# A minibinder and its interface with RidA

The target is the bacterial enamine deaminase RidA.

Target sequence: MPARDTVWPEKPHALYKLHGYSPSVRANGFLFVSGQVGAREDGTPPEDLGEEITLAFDNLAAILAAAGASFDDVVDVTIFAIDPDTVLPLAIEQFALRFGDGPRPAITVPGTTWLSGFRFEIKAIVSLPQGAA

Starting binder sequence: QEHSEFSEYLASLSPAERKKQARRLLKEVLSEPGDMEEQRALSNAITAIYRRVQGLPAPPVSPENLKKINELYRKSQ

Predicted complex (target, then binder):
């Protein structure tokens, strides 16, 4: 089988290597991004929930940039939330700031009981711009 | 005490236009070459300013980050 075509952000946080997974993989004109959490460089979350969520979006943005893409190229999103009643209002706000008011990607938002010490995770599938592949 | 020019600008706008302008400045932060930690700090600061203008709770923004936001805002005009 051919090797996976991985895309790594500049200054990846510690969790990718610690847990042995790729930040994202390019295939067939798409980029499959691992679920992004609000991990600092050392892999720990900020204490403030709003800062954790903002950081998760920034970690996603770093991977998009490394792939020559932006939030405008994201076609599918899954959001995991520990306490959705508390997490989702803040997540929706950051989402609007990043994706804007136009047509949104396909979205699924399940609740969950555990995200390894994080409260929010965003997984994205990206349709890569021509020439970024 | 560093004053936020960006905060005053956002306060002068409708809620819909505030969102557009906050989004625009966030895009500027992500397009700038530089330190990823600084980009993340500025991203948090822009979000906090936006929230405070909306009347929502947000962490305080350091005078250093306010100064950087003002510089970025001036460049973006």
């Amino acid at each position: 089988m051919p090797a996976r075509d991985t895309v790594w952000p500049e200054k990846p946080h510690a969790l990718y290597k610690l847990h042995g997974y790729s930040p994202s993989v390019r295939a067939n004109g798409f980029l499959f991004v691992s679920g992004q959490v609000g991990a600092r460089e050392d892999g720990t979350p900020p204490e403030d929930l709003g800062e954790e969520i903002t950081l998760a979006f920034d970690n996603l943005a770093a991977i998009l940039a490394a792939a020559g893409a932006s939030f405008d190229d994201v076609v599918d999103v899954t959001i995991f939330a520990i306490d959705p009643d508390t997490v989702l209002p803040l997540a929706i706000e950051q989402f609007a700031l990043r994706f804007g008011d136009g047509p949104r990607p396909a979205i699924t938002v399940p609740g969950t009981t555990w995200l390894s010490g994080f409260r929010f995770e965003i997984k994205a599938i990206v349709s890569l711009p021509q020439g970024a592949a | 005490q560093e004053h936020s020019e960006f905060s005053e600008y956002l306060a002068s706008l409708s809620p819909a236009e505030r969102k557009k302008q906050a989004r625009r400045l966030l895009k500027e932060v992500l397009s700038e070459p530089g330190d990823m930690e600084e980009q993340r700090a500025l991203s948090n600061a822009i979000t906090a300013i936006y929230r405070r203008v909306q009347g929502l709770p947000a962490p305080p923004v350091s005078p250093e980050n306010l100064k950087k936001i003002n510089e970025l805002y001036r460049k973006s005009q």

All structures here are computed, and every outcome comes from comparing predicted interfaces, not from measurement.

## The binder's loop and its flanking helices

Changing the binder's Asp35 to Trp seems to hurt predicted binding. Position 35 lies in the loop between helices 2 and 3. Neither version can be placed reliably on the target, so contacts cannot explain the difference. The starting design remains the parent, the best design so far, from which the next mutant is made.

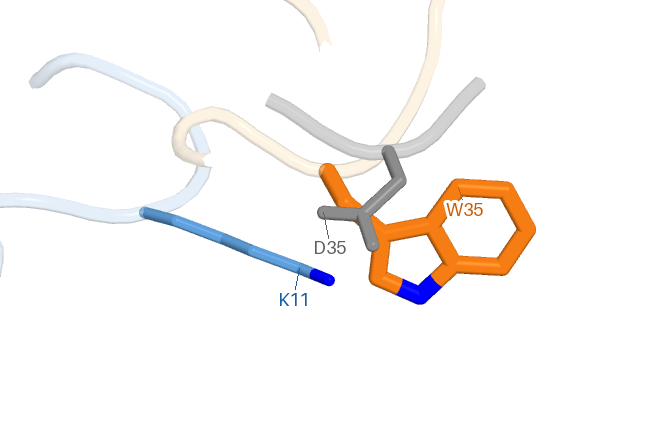
Asp35 to Trp is shown with target Lys11, with the old side chain gray, the new one orange and the target residue blue. Dashes in these pictures mark polar contacts in a single prediction; the text counts only contacts that most of the models share.

Here Ala22 to Leu, in helix 2, is examined, and predicted binding is diminished by it. The docking is again uncertain before and after, leaving no structural explanation. The parent keeps Ala22.

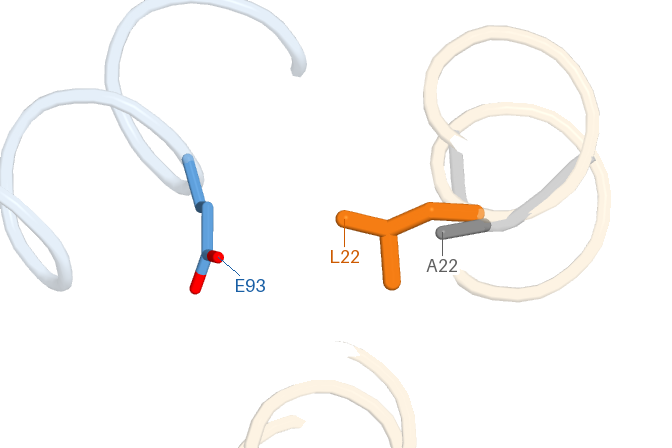
Ala22 to Leu is shown with target Glu93, with the parent overlaid on the mutant's pose.

Here's the takeaway for Asp35 to Ser: predicted binding improves greatly. The binder now takes a well-defined position, with Ser35 just grazing target Lys11. So slight a contact hardly explains the gain, and losing the negative charge is not enough, since Trp also removes it. A small, neutral residue may suit the shape of this loop. This mutant becomes the parent.

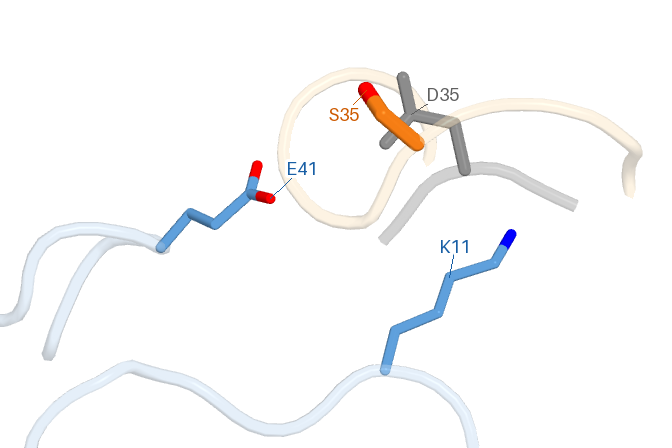
Asp35 to Ser is shown with target Lys11 and Glu41, with the earlier binder overlaid on the mutant's pose.

With Arg51 to Ala, in helix 3, modelled engagement with the target fades. Arg51 rests against target Glu93 and forms a salt bridge with it, whereas Ala makes no lasting contact. Binder Ser43 gains a hydrogen bond to target Arg98, but binder Lys19 loses its packing against target Ala96. The missing charge pair is the likely cost, and Arg51 stays.

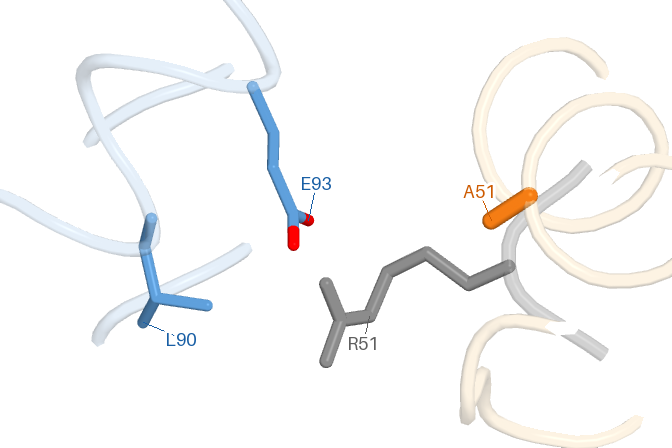
Arg51 to Ala is shown with target Leu90 and Glu93.

As a result of Lys20 to Arg and Arg23 to Ile, both in helix 2, predicted affinity decreases sharply. In the parent, Lys20 only brushes target Asp101. Arg23 does much more: it forms a salt bridge with target Asp72, lies against target Leu97, Arg98 and Gly100, and hydrogen-bonds to the backbone of that Arg98. The mutant has no dependable binding position. Losing Arg23 is the likelier cause, though the pair does not isolate it, and neither mutation is kept.

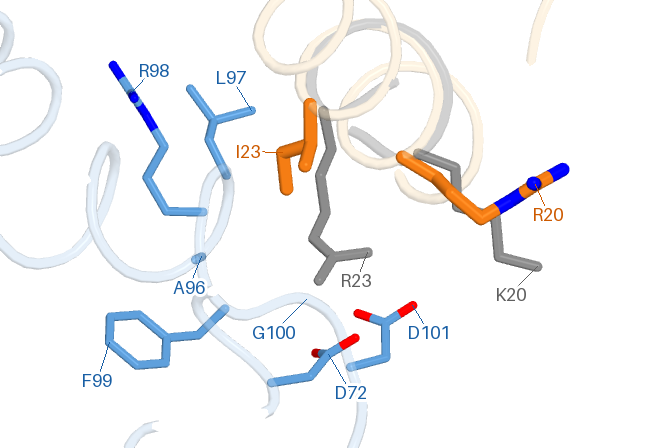
Lys20 to Arg and Arg23 to Ile are overlaid on the parent's pose, with target Asp72 and Ala96 through Asp101.

After Gly34 to Ser, the binder is expected to bind far more loosely. The backbone of Gly34, in the loop, hydrogen-bonds to target Lys11, but with Ser the binder no longer docks convincingly. Glycine allows backbone angles that other residues disfavor, and the loop may need them. Gly34 stays.

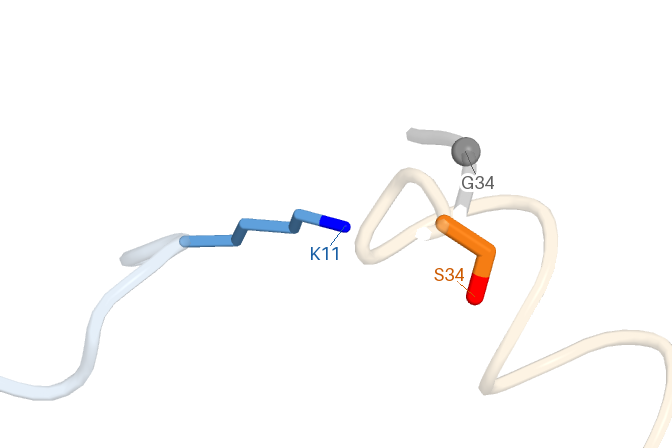
Gly34 to Ser is overlaid on the parent's pose, with target Lys11.

## The contact faces of helices 2 and 3

Changing binder Lys19 to Arg and binder Arg40 to Ser seems to help predicted binding a great deal. In helix 2, Arg19 keeps the lysine's packing against target Ala96 and its salt bridge to target Asp101. In helix 3, the binder's Arg40 lies against target Leu55 and Asp58 and hydrogen-bonds to target Asn59, while Ser40 instead hydrogen-bonds to Asp58. Binder Asn44 also gains a hydrogen bond to target Thr54. A shorter side chain may let helix 3 seat better, but neither mutation can be credited alone. Both pass into the new parent.

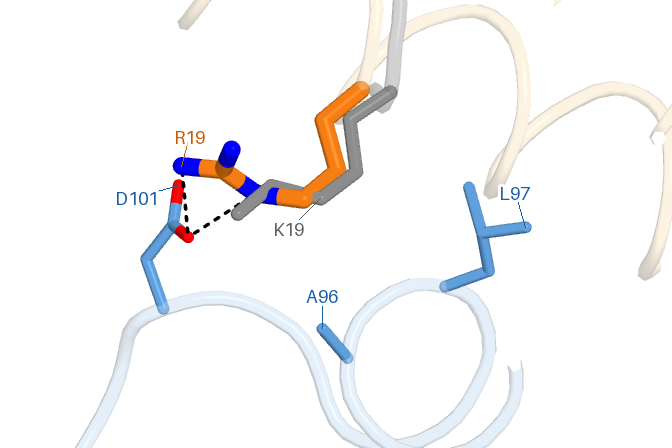
Lys19 to Arg is shown with target Ala96, Leu97 and Asp101.

Next comes Asn44 to Lys, in helix 3, and computed binding is greatly diminished by it. Asn44 fits against target Glu51 and Thr54 and hydrogen-bonds to the threonine. Lys keeps only the packing against Glu51, with no salt bridge despite the opposite charges. The short amide appears better matched to Thr54, and it stays.

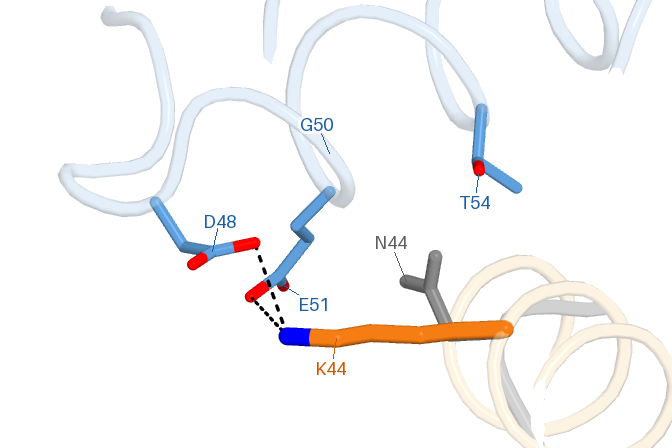
Asn44 to Lys is shown with target Asp48, Gly50, Glu51 and Thr54.

The takeaway for Arg23 to Phe is that predicted binding deteriorates badly. In the parent, Arg23 pairs with target Asp72, runs along target Leu97 through Gly100 and hydrogen-bonds to the backbone of target Arg98. With Phe, the binder's placement becomes uncertain. Like Ile, Phe offers hydrophobic bulk without a charge or a side-chain hydrogen-bond donor, which this site probably needs. Arg23 is retained.

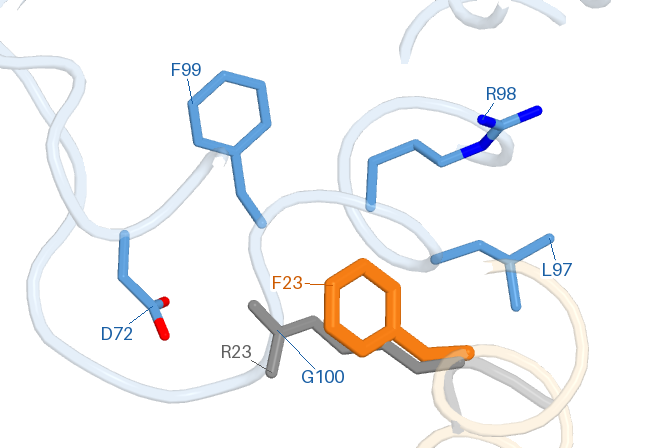
Arg23 to Phe is overlaid on the parent's pose, with target Asp72 and Leu97 through Gly100.

With Met36 to Arg, at the start of helix 3, modelled engagement with the target intensifies. Met36 leans on target His13, whereas Arg36 hydrogen-bonds to the backbone of target Glu10 and lies against target Asp58. Further along the helix, Ser40 gains packing against target Leu55 and Asp58, and binder Thr47 against target Leu97. The long, polar side chain may help by spanning a target loop and helix. This mutant becomes the parent.

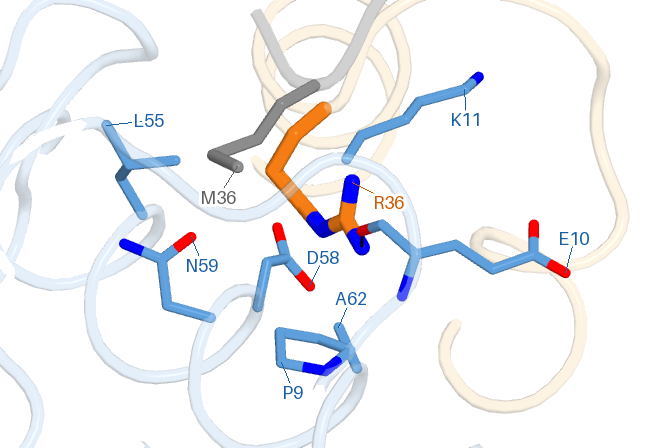
Met36 to Arg is shown with target residues including Glu10, Lys11, Leu55 and Asp58.

As a result of Arg19 to Val and Arg36 to Gln, predicted affinity decreases. Val19 only skims target Ala96 and Leu97 and cannot keep the salt bridge to target Asp101, although binder Lys20 picks one up. Gln36 trades target Glu10 and Asp58 for hydrogen bonds to target Ala39, Glu41 and Asn59, plus packing against target Arg40, Glu41 and Leu55. Meanwhile, binder Glu37 loses its packing against target Arg40, and binder Ser40 loses its packing against Leu55 and its hydrogen bond to Asp58. The new contacts apparently do not repay the losses, though either mutation could be responsible. Neither is kept.

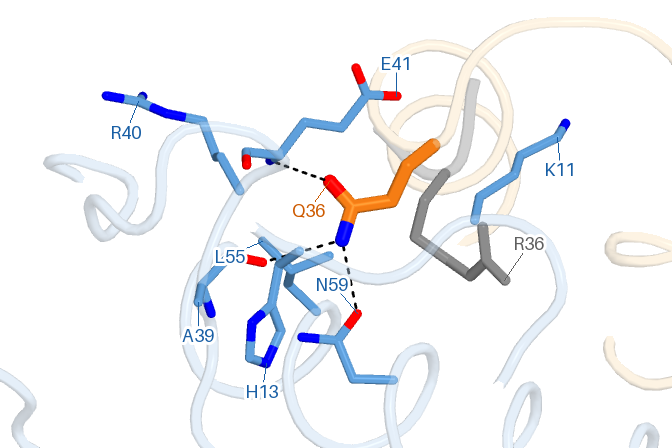
Arg36 to Gln is shown with target residues including Ala39, Arg40, Glu41, Leu55 and Asn59.

## Contacts with target Lys11 and Asp72

After Gly34 to Gln, the binder is predicted to bind much more loosely. The backbone hydrogen bond to target Lys11 disappears, and Gln34 finds no stable partner. Binder Arg36 shifts from target Asp58 to target Leu55 and Asn59, while binder Leu30 and Glu37 lose their packing against target Ala62 and Arg40, respectively. Together with the Ser mutant, this suggests that a side chain here distorts the loop. Gly34 stays.

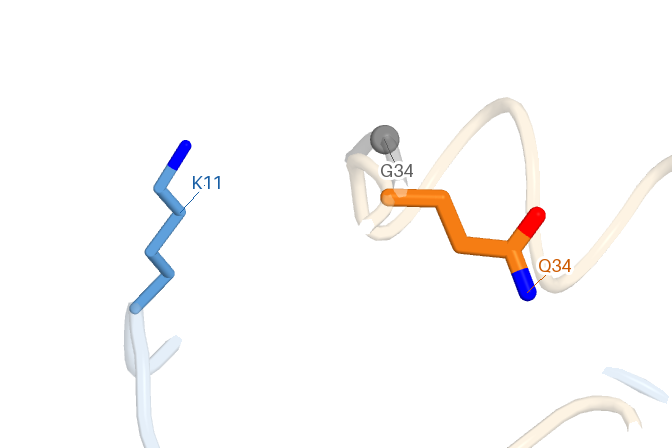
Gly34 to Gln is shown with target Lys11.

The Arg23 to Lys change seems to do little to predicted binding. Lys keeps the salt bridge to target Asp72 and the packing along target Leu97 through Phe99, though not Gly100, and its hydrogen bond moves from the backbone of target Arg98 to that of Phe99. Binder Leu30 loses its packing against target Ala62. Set beside Ile and Phe, this points to a long, positive side chain as the key feature. With no clear gain, the parent keeps Arg23.

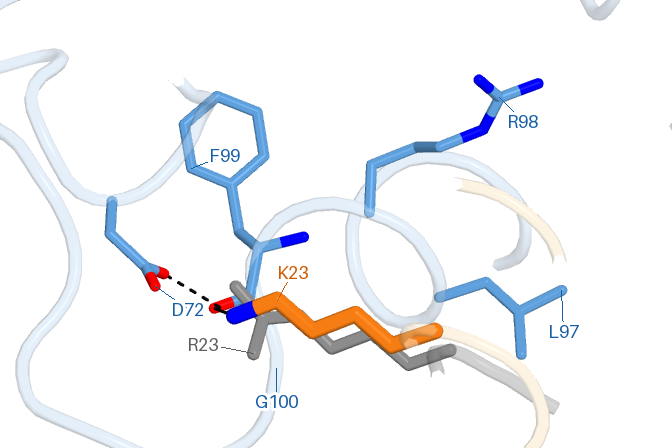
Arg23 to Lys is shown with target Asp72 and Leu97 through Gly100.

## Around the target helix bearing Asp58

Here Ser40 to Ala is examined, and modelled binding is weakened by it. Ser40 nestles against target Leu55 and Asp58 and hydrogen-bonds to the aspartate. Ala only brushes these two and target Thr54, and binder Arg36 also loses its packing against Asp58. Small size alone appears insufficient without the hydroxyl, so Ser40 stays.

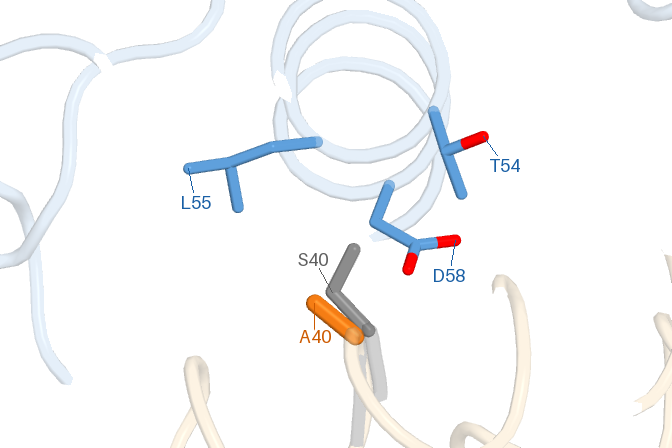
Ser40 to Ala is shown with target Thr54, Leu55 and Asp58.

Here's the takeaway for Ser43 to Ala: predicted binding deteriorates. One turn along helix 3 from Ser40, Ser43 also hydrogen-bonds to target Asp58. Ala makes only glancing contact with target Thr54, Asp58 and Arg98. The carboxylate seems to favor a donor at both binder positions, and Ser43 is retained.

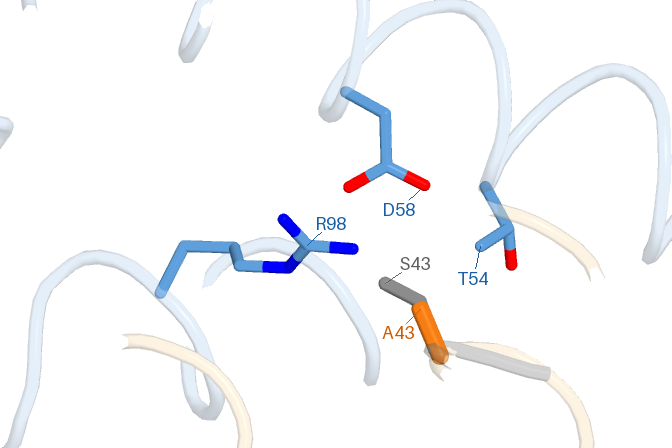
Ser43 to Ala is shown with target Thr54, Asp58 and Arg98.

With Gln39 to Lys and Arg51 to Lys, both in helix 3, engagement with the target is expected to fade. Position 39 grazes target Asp58 either way, and Lys51 preserves the packing and salt bridge with target Glu93, so the local contacts do not explain the result. Elsewhere, binder Gly34 loses its hydrogen bond to target Lys11, and binder Leu30 its packing against target Ala62. Binder Arg36 exchanges packing against Asp58 for hydrogen bonds to target Lys11 and Asn59. These shifts cannot be assigned to either mutation, and the parent is unchanged.

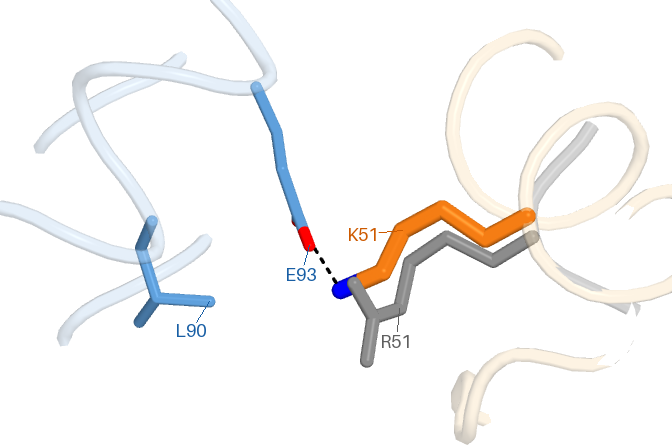
Arg51 to Lys is shown with target Leu90 and Glu93.

As a result of Leu30 to Tyr, in helix 2, predicted affinity decreases. Leu30 covers target Ala61 and Ala62, whereas Tyr rests only on Ala61. A branched aliphatic side chain probably fits this small hydrophobic patch better than a large, flat ring. Leu30 stays.

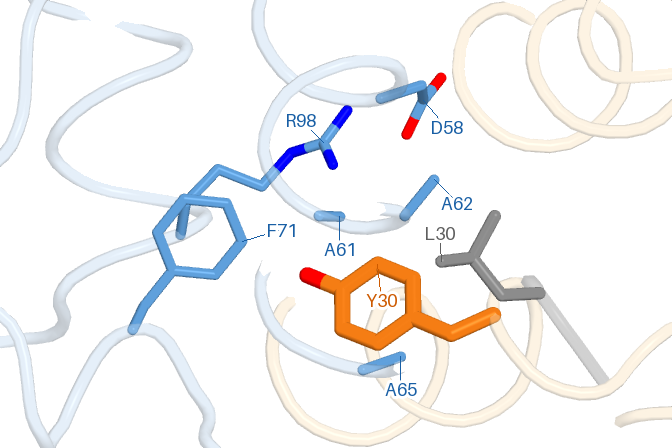
Leu30 to Tyr is shown with target residues including Ala61, Ala62, Ala65 and Phe71.

## The whole interface

The best design overall carries Lys19 to Arg, Asp35 to Ser, Met36 to Arg and Arg40 to Ser. Its interface is modelled with confidence, and it is predicted to bind far better than the starting design.

Final binder sequence: QEHSEFSEYLASLSPAERRKQARRLLKEVLSEPGSREEQSALSNAITAIYRRVQGLPAPPVSPENLKKINELYRKSQ

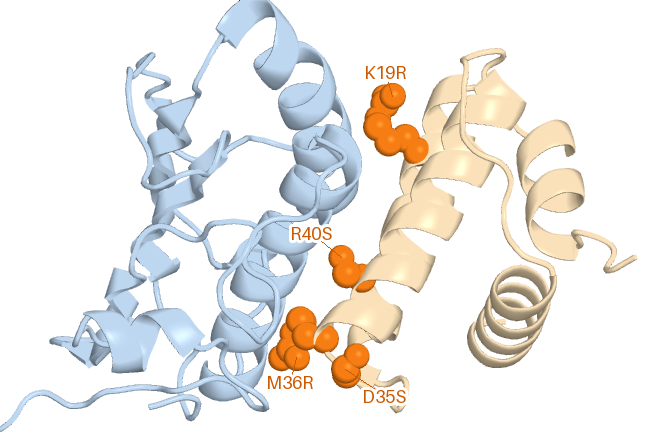
The final complex is shown with the target pale blue, the binder pale orange and the side chains that differ from the start as orange spheres.

On binder helix 2, the predictions favor a long, positive side chain at position 23, either Arg or Lys, to reach target Asp72 and the backbone near target Arg98. Binder Arg19 adds a charge pair with target Asp101. Leucines supply packing, with Leu26 against target Leu97 and Arg98, and Leu30 against target Ala61 and Ala62. In the binder's loop, the preference is for Gly34 followed by a small, neutral Ser35.

On helix 3, the predictions favor Arg36, serine hydroxyls at 40 and 43 for target Asp58, the short amide of Asn44 for target Thr54, and a positive residue at 51 for target Glu93. Binder Glu37, Thr47 and Tyr50 also make contacts, but their preferences, like that of Leu26, are untested.

The predictions argue most strongly against replacing binder Gly34, putting a hydrophobic residue at 23 or putting Lys at 44. They also disfavor Asp or Trp at 35, Tyr at 30, and Ala at 40, 43 or 51.